# Reading a minibinder interface on an ArsR/SmtB regulator

An arginine on a β-strand is the most distinctive residue of this site, offering both a positive charge and a long side chain to pack against. It lies near a short loop and a neighboring helical surface on the target, a metalloregulator ArsR/SmtB family transcription factor from Paracoccaceae. Our 82-residue minibinder faces this site with its first two helices and the loop between them.

Target sequence: MTANVPSSAPQGAFDPSGQGEALGRAVALLRALGHEGRLEILCNLIGGERNVSDLTQAVGTSQPAVSQQLMRLRAEGLVKSRRQGKMILYSIAQSEVVQIVSALRDAYCPTENGAC

Starting binder: MSFLDRLYSIAFRVFEERFEELLKEKGIGEDEEEELDEEYFRLYEKLLTYAVRFAEKNPGMSDEEIEKKAIELADMVMKELD

Structure prediction before any mutation:
Amino acid sequence: MTANVPSSAPQGAFDPSGQGEALGRAVALLRALGHEGRLEILCNLIGGERNVSDLTQAVGTSQPAVSQQLMRLRAEGLVKSRRQGKMILYSIAQSEVVQIVSALRDAYCPTENGAC
Amino acid sequence: MSFLDRLYSIAFRVFEERFEELLKEKGIGEDEEEELDEEYFRLYEKLLTYAVRFAEKNPGMSDEEIEKKAIELADMVMKELD
């Protein structure tokens, strides 16, 4: 997939046909979510920014494995990153992604902690 | 800790040191870092890719050899700024 484009609301970016591009973006999102590790990371980002160490502890895998999935999520435009001193902080790039991931968590993990 | 975990941990730490030294040498303020943030993440992702590929092709190394290789990977990635 193409390089991650930083989230800037496309002011003036307008496609009168709209329909084909919107469907393509929706399908790309669903394809990116179709991975257990990526979905778990996104669930852990619903509450806000987290660094790689915190995500690694939450997901329970290795730091390189989490970083690989974050790289893929960033390339798809689903997360964004920023530096804060010596830390890399990741967050969900689009409010639509938060809504979708929250709905999936609520539908399949109805327990209070959201874990499946 | 796995071979990949050890290799990557050291490589990332060295990469961070090299990049921080670069920022200090250039006198770059945080408000001016947007272009370098993109370069930072490009290099960071290459470092991760190189470490994973190396670990996939190699069964492991002594601790001394891991440190030496990790430094090599970090330095290789930093040279791509030029």
């Amino acid at each position: 997939m193409t390089a991650n484009v930083p989230s800037s609301a496309p002011q003036g970016a307008f496609d009168p046909s709209g329909q084909g591009e919107a469907l393509g973006r929706a399908v790309a999102l669903l394809r990116a979510l179709g991975h257990e590790g990526r979905l778990e990371i996104l669930c852990n980002l619903i509450g806000g920014e987290r660094n790689v160490s915190d995500l690694t502890q939450a997901v329970g895998t290795s730091q390189p494995a989490v970083s690989q999935q974050l790289m893929r999520l960033r390339a798809e435009g689903l997360v964004k990153s920023r530096r804060q001193g010596k830390m890399i902080l990741y967050s969900i790039a689009q409010s639509e992604v938060v809504q979708i991931v929250s709905a999936l968590r609520d539908a399949y993990c109805p327990t209070e902690n959201g874990a499946c | 800790m796995s071979f990949l975990d050890r290799l990557y941990s050291i490589a990332f730490r060295v990469f961070e040191e090299r990049f921080e030294e670069l920022l200090k040498e250039k006198g770059i303020g945080e408000d001016e870092e947007e272009e370098l943030d993109e370069e930072y993440f490009r290099l960071y992702e290459k470092l991760l890719t190189y470490a994973v590929r190396f670990a996939e092709k190699n069964p492991g190394m002594s601790d001394e050899e891991i440190e030496k290789k990790a430094i090599e990977l970090a330095d290789m990635v930093m040279k791509e700024l030029d």

All structures and binding effects here are computed, and none has been tested at the bench. Each design is built from the best design so far and compared with it.

## 1. E20L

Glu20, in the binder's first helix, only grazes the target's Lys86. The thing to know about E20L is that it is predicted to weaken the interaction greatly. The model finds no reliable placement for the binder. Losing a negative charge near a basic surface may matter, but so faint a contact does not explain so large an effect. The starting design stays.

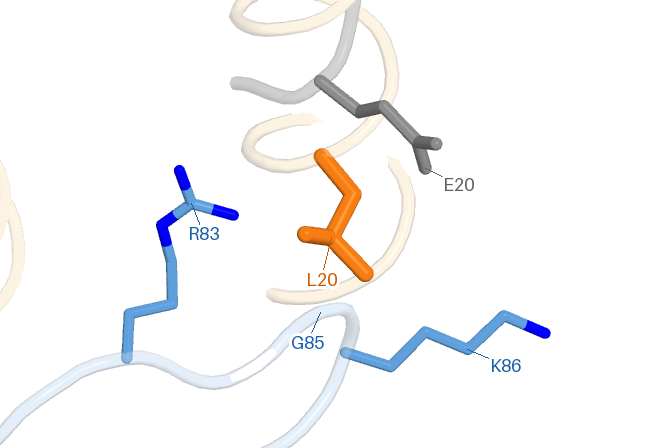
E20L near the target's Arg83, Gly85 and Lys86, with the old side chain in gray, the new one in orange and target residues in blue. Dashes in these pictures mark polar contacts in a single prediction; only those that persist from model to model count as bonds in the text.

## 2. E33A

Glu33, in the binder's loop, forms a salt bridge with the target's Arg83. Carrying E33A, the binder is predicted to bind about as well as the best design so far. Alanine hardly reaches the arginine, so the bridge appears dispensable, perhaps because water competes well for charges on a loop. We keep Glu33.

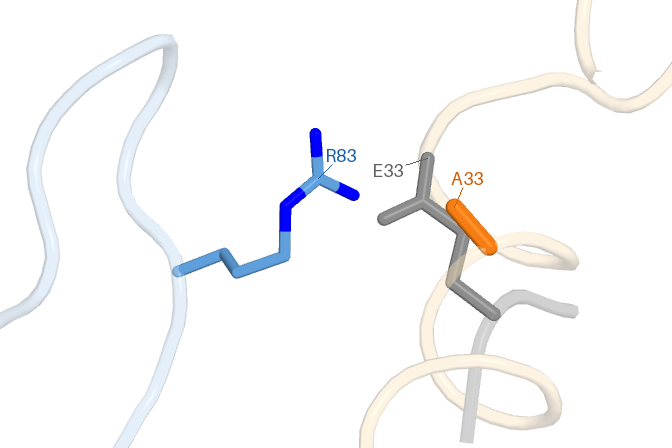
E33A beside the target's Arg83.

## 3. E34S/F41M

The binder's loop residue Glu34 has no lasting contact with the target. Phe41, in the second helix, packs against the target's Arg74, Ser81, Arg82, Arg83 and Ile88. Introducing E34S/F41M raises the predicted affinity.

Ser34 also stays clear of the target, while Met41 keeps Arg74, Ser81 and Ile88 but lets go of Arg82 and Arg83. These contacts do not explain the gain, and we cannot credit either replacement alone. Both are carried forward.

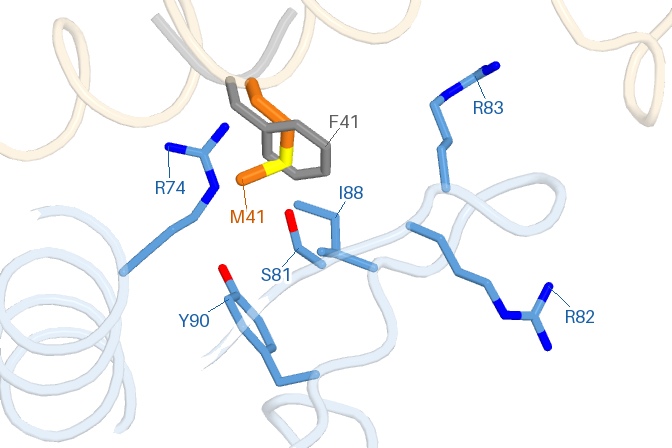
F41M among the target's Arg74, Ser81, Arg82, Arg83, Ile88 and Tyr90.

## 4. E16F

Glu16, in the binder's first helix, brushes the target's Lys86. With E16F, affinity is expected to increase. Phe16 packs against that lysine, whose hydrocarbon stem probably makes a good partner for a ring. Elsewhere, binder Tyr8 gains contact with target Gln63 and a hydrogen bond to Ser67, and binder Phe19 settles against Arg83. Phe16 is kept.

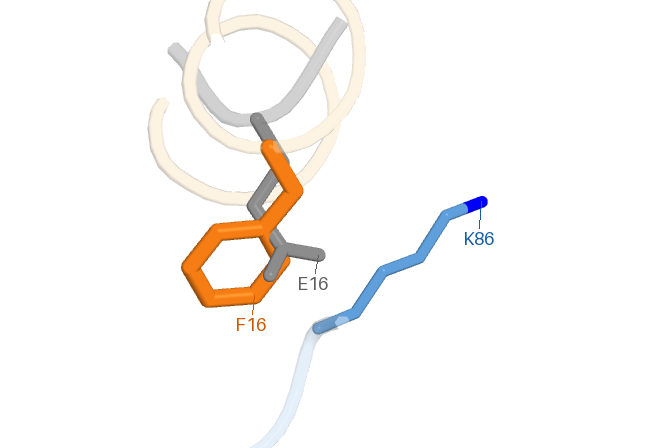
E16F beside the target's Lys86.

## 5. Y8W

The binder's Tyr8, in the first helix, lies against the target's Gln63, Pro64 and Ser67 and hydrogen-bonds to the serine. Introducing Y8W is predicted to improve binding.

Trp8 retains only the Pro64 contact, but a broad aromatic face suits a proline ring and may be worth more than the hydrogen bond. Shifts elsewhere could also contribute: binder Asp5 bonds to target Ser62, Tyr40 packs against Lys86, and Met41 trades Arg74 for Arg82, although Asp31 loses its bond to the Gly85 backbone. Trp8 is carried forward.

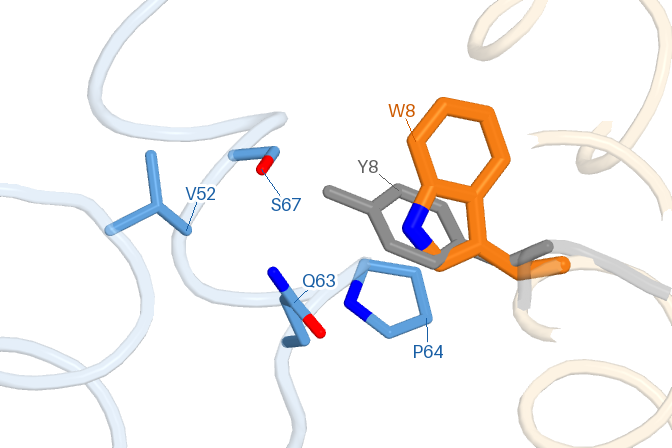
Y8W with the target's Val52, Gln63, Pro64 and Ser67.

## 6. L48R

Leu48, in the binder's second helix, rests on the target's Pro64, Ser67 and Gln68. The main point about L48R is that it sharply weakens the modeled interaction. No dependable bound arrangement emerges. A long, charged side chain is probably a poor fit for this uncharged patch, so Leu48 stays.

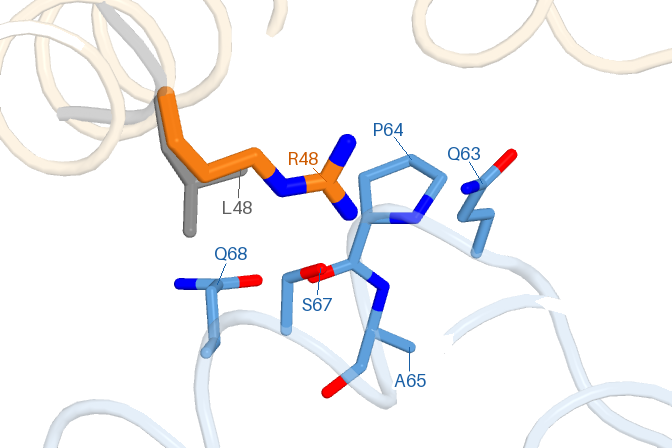
L48R laid onto the earlier design's pose, near the target's Gln63, Pro64, Ala65, Ser67 and Gln68.

## 7. M41F

The binder's Met41 now touches the target's Ser81, Arg82 and Ile88. Carrying M41F, the binder forms a stronger predicted interaction than the best design so far.

The restored phenylalanine also reaches Arg74 and Arg83, plausibly because a flat ring covers this surface more fully. Binder Asp31 regains its bond to the Gly85 backbone, while Asp5 loses its bond to Ser62. The gain in design 3 may therefore have come from Ser34, or the preference at position 41 may have changed with Trp8 and Phe16 present. Phe41 is kept.

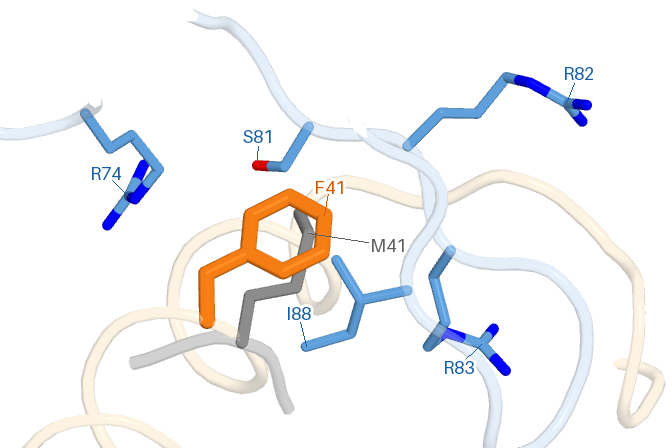
M41F among the target's Arg74, Ser81, Arg82, Arg83 and Ile88.

## 8. D31N

Asp31, in the binder's loop, hydrogen-bonds to the backbone of the target's Gly85. Introducing D31N leaves the predicted affinity about where it was. Asparagine is similar in size and makes a bond to the same backbone, suggesting that the charge is unnecessary. With no clear gain, Asp31 stays.

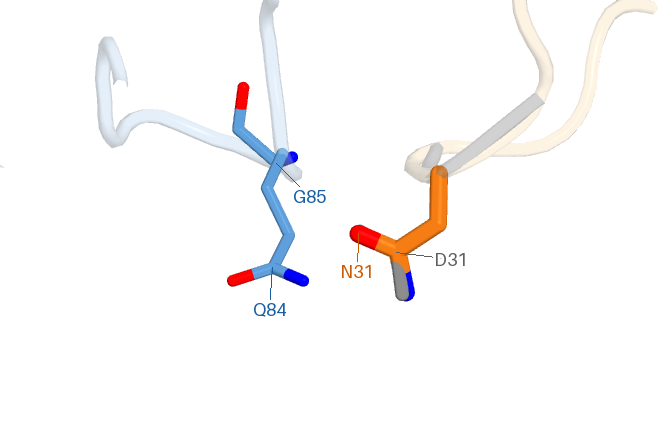
D31N beside the target's Gln84 and Gly85.

## 9. Y40K

Tyr40, in the binder's second helix, packs against the target's Arg83, Lys86 and Ile88 and hydrogen-bonds to the Lys86 backbone. With Y40K, affinity is expected to fall steeply. The model cannot settle on a bound position. Lysine removes the ring and brings a positive charge between basic residues, and both changes probably hurt. We keep Tyr40.

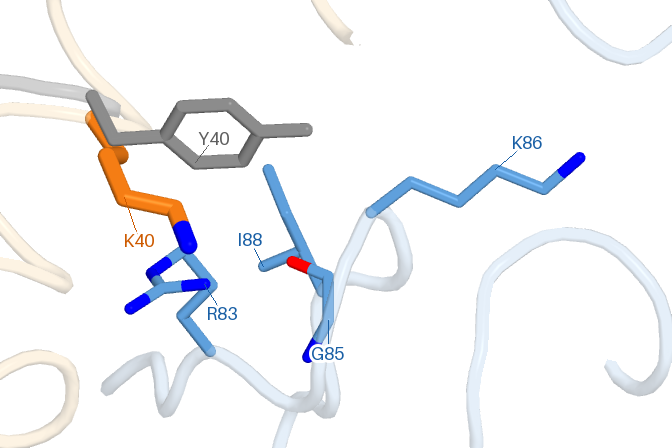
Y40K laid onto the earlier design's pose, near the target's Arg83, Gly85, Lys86 and Ile88.

## 10. L48Q

We return to the binder's Leu48, which covers the target's Pro64, Ser67 and Gln68. Introducing L48Q is predicted to lower binding substantially.

Gln48 hydrogen-bonds to Ser67 but loses the leucine's packing. Binder Tyr44 loses its hold on that serine, and Trp8 leaves Pro64, which the binder's Val52 now touches. Together with L48R, this suggests that the position needs nonpolar packing, for which a new hydrogen bond is poor compensation. Leu48 remains.

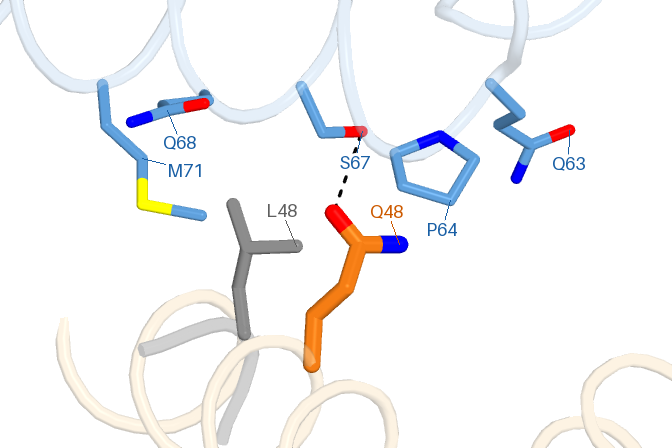
L48Q with the target's Gln63, Pro64, Ser67, Gln68 and Met71.

## 11. Y40H

The binder's Tyr40 spans the target's Arg83, Lys86 and Ile88, with a hydrogen bond to the Lys86 backbone. What matters about Y40H is that it greatly weakens the predicted interaction.

His40 still packs against Arg83 and Ile88 but loses Lys86 altogether, probably because it is too short. Binder Glu30 gains packing and a backbone bond with Gly85, yet Phe12, Phe19 and Tyr44 lose their packing on Lys86, Arg83 and Ser67, respectively. Tyr40 is retained.

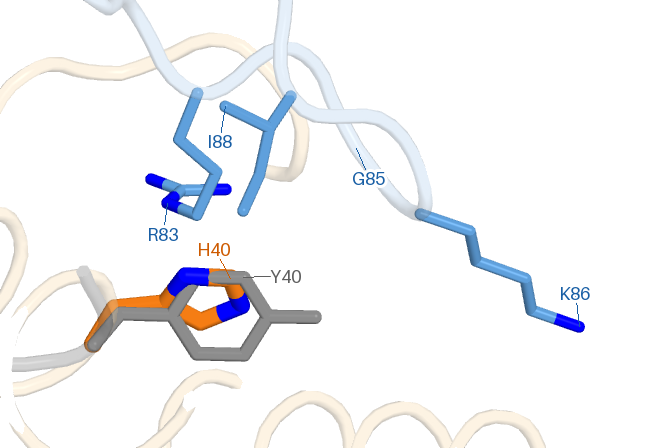
Y40H among the target's Arg83, Gly85, Lys86 and Ile88.

## 12. Y44A

Tyr44, in the binder's second helix, touches the target's Ser67 and Ile88 and hydrogen-bonds to the serine. Carrying Y44A, the binder is predicted to bind far more weakly than the best design so far.

Ala44 scarcely reaches Ile88, and binder Tyr40 loses its packing on Lys86, though Asp5 gains contact with Pro64. The tyrosine seems to bridge the target's helix and strand, but removing ring and hydroxyl together cannot tell us which matters more. Tyr44 stays.

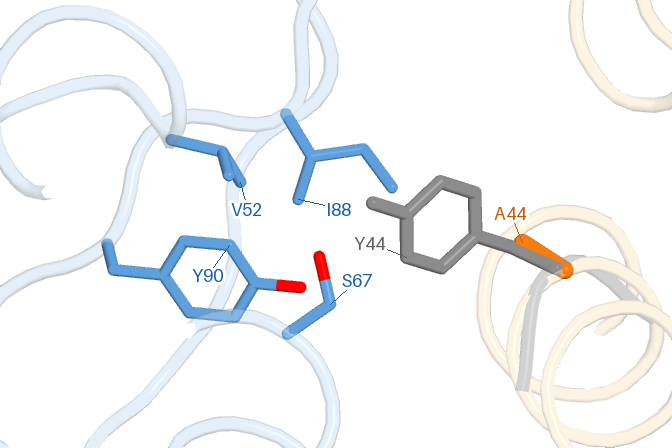
Y44A with the target's Val52, Ser67, Ile88 and Tyr90.

## 13. E45W

Glu45, in the binder's second helix, lies against the target's Met71 and forms a salt bridge with Arg74. Introducing E45W markedly lowers the computed affinity.

Trp45 packs against Gln68 and Met71 but cannot replace the charge pair, which is the likely cost. Elsewhere, binder Glu30 gains contact with Gly85 and Phe12 loses Lys86. We keep Glu45.

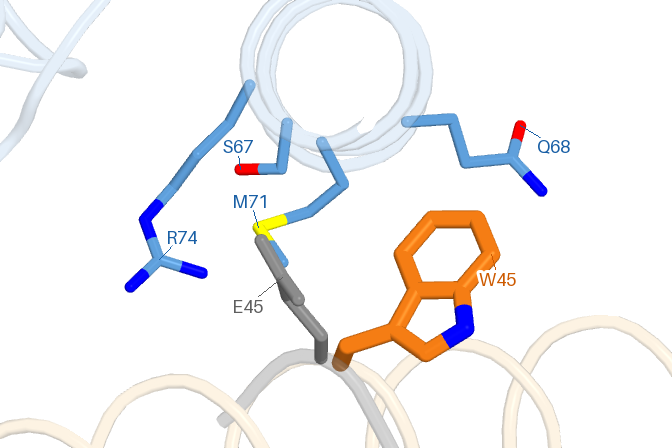
E45W near the target's Ser67, Gln68, Met71 and Arg74.

## 14. F41Y/V52A

The binder's Phe41 contacts the target's Arg74, Ser81, Arg82, Arg83 and Ile88, while its Val52, farther along the second helix, touches Gln68. With F41Y/V52A, affinity is expected to drop sharply.

Tyr41 hydrogen-bonds to the backbone of Ser81 and Arg83 but no longer packs against Arg82 or Arg83. Ala52 only skims Gln68, and binder Phe19 loses Arg83. Lost packing at either position could be responsible, and neither replacement is kept.

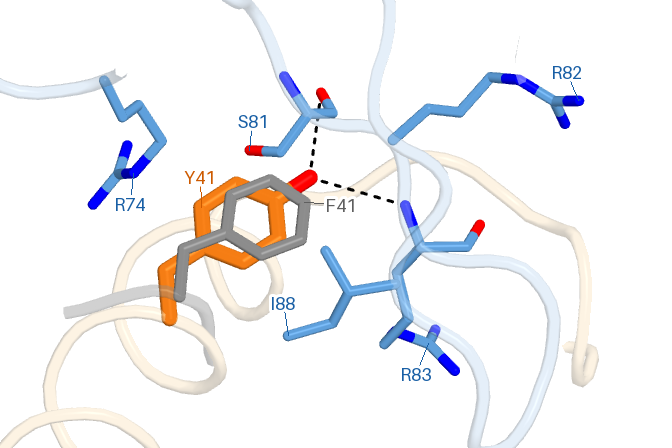
F41Y among the target's Arg74, Ser81, Arg82, Arg83 and Ile88.

## 15. E45I

The binder's Glu45 pairs its charge with the target's Arg74 and rests against Met71. Introducing E45I is predicted to reduce binding severely. The model gives no trustworthy complex. Isoleucine differs greatly from tryptophan in size and shape, so their shared lack of a negative charge is the simplest explanation. Glu45 remains.

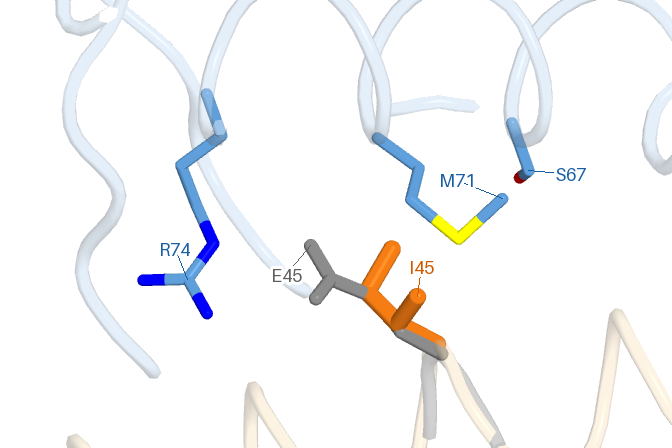
E45I laid onto the earlier design's pose, near the target's Ser67, Met71 and Arg74.

## 16. R42F/E45L

Arg42, in the binder's second helix, makes only glancing contact with the target's Arg74, while Glu45 forms a salt bridge with it and touches Met71. The thing to note about R42F/E45L is that it greatly weakens the modeled interaction. The binder's placement is again uncertain. Losing the salt bridge fits the other results at position 45, but we cannot separate out the effect of Phe42. Both replacements are dropped.

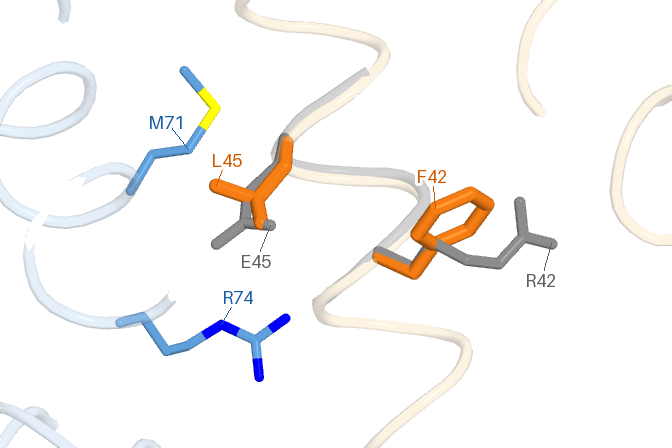
R42F/E45L laid onto the earlier design's pose, near the target's Met71 and Arg74.

## 17. D31E/Y40F

The binder's Asp31 bonds to the target's Gly85 backbone, and Tyr40 bonds to the Lys86 backbone while packing against Arg83, Lys86 and Ile88. Carrying D31E/Y40F, the binder forms a much weaker predicted interaction than the best design so far.

Glu31 makes no persistent contact, and Phe40 keeps only Arg83 and Ile88. Binder Phe12 shifts from Lys86 to Ile88, while Phe19 and the Glu30 backbone lose Arg83. As with His40, the missing tyrosine hydroxyl may loosen the hold on the target's loop, though the longer Glu31 could share the blame. Neither is kept.

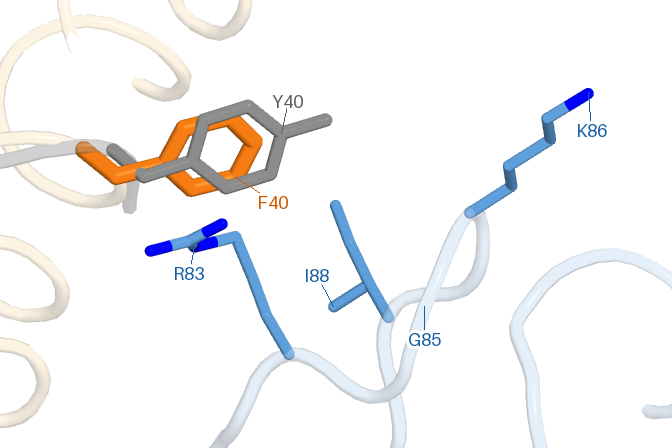
Y40F among the target's Arg83, Gly85, Lys86 and Ile88.

## 18. L4S

Leu4, near the start of the binder's first helix, packs against the target's Pro64. Introducing L4S lowers the predicted affinity by a wide margin. Ser4 has no stable contact with the target, and is probably too small and polar to help Trp8 and Leu48 cover the proline. Leu4 stays.

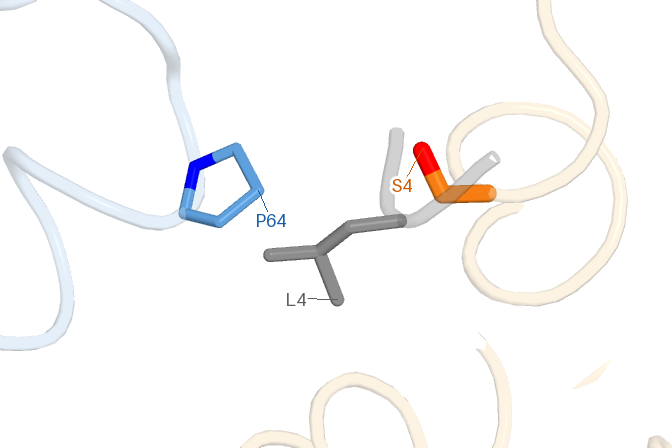
L4S beside the target's Pro64.

## The final design

The best design overall is design 7, which carries Y8W/E16F/E34S and has its original Phe41 back. Its interface is modeled with confidence, and it is predicted to bind far better than the starting design.

Final binder: MSFLDRLWSIAFRVFFERFEELLKEKGIGEDEESELDEEYFRLYEKLLTYAVRFAEKNPGMSDEEIEKKAIELADMVMKELD

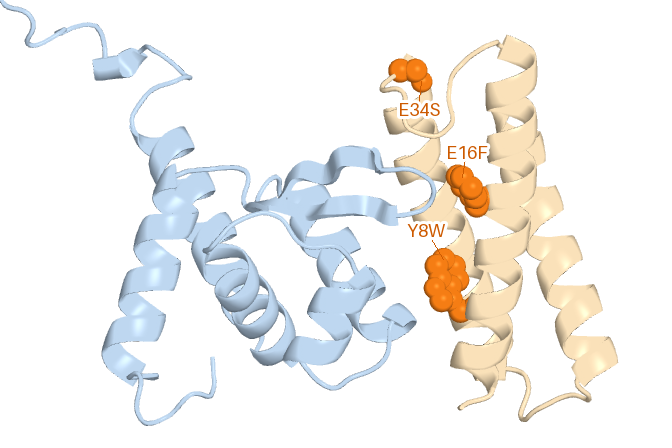
The whole final complex, with the target in pale blue, the binder in pale orange and side chains that differ from the start as orange spheres.

## What this target wants from a binder

On the target's helical surface, the predictions favor nonpolar cover for Pro64, supplied by the binder's Leu4, Trp8 and Leu48, with the binder's Val52 against Gln68. They also favor a tyrosine at binder position 44 to link Ser67 with Ile88, and a glutamate at 45 to pair with Arg74.

On the target's strands and loop, they favor aromatic rings against the stems of basic residues: Phe16 on Lys86, Phe41 across Arg74, Arg82 and Arg83, and Tyr40, which also reaches the Lys86 backbone. The binder's own loop is more forgiving, accepting alanine at 33 or asparagine at 31 with little predicted change.

The predictions argue against polar or charged replacements at binder positions 4 and 48, shrinking Tyr44, replacing Tyr40, and putting a hydrophobic residue at 45. They also disfavor leucine at 20, for reasons the contacts leave open. Throughout, they favor preserving existing packing over trading it for a new hydrogen bond.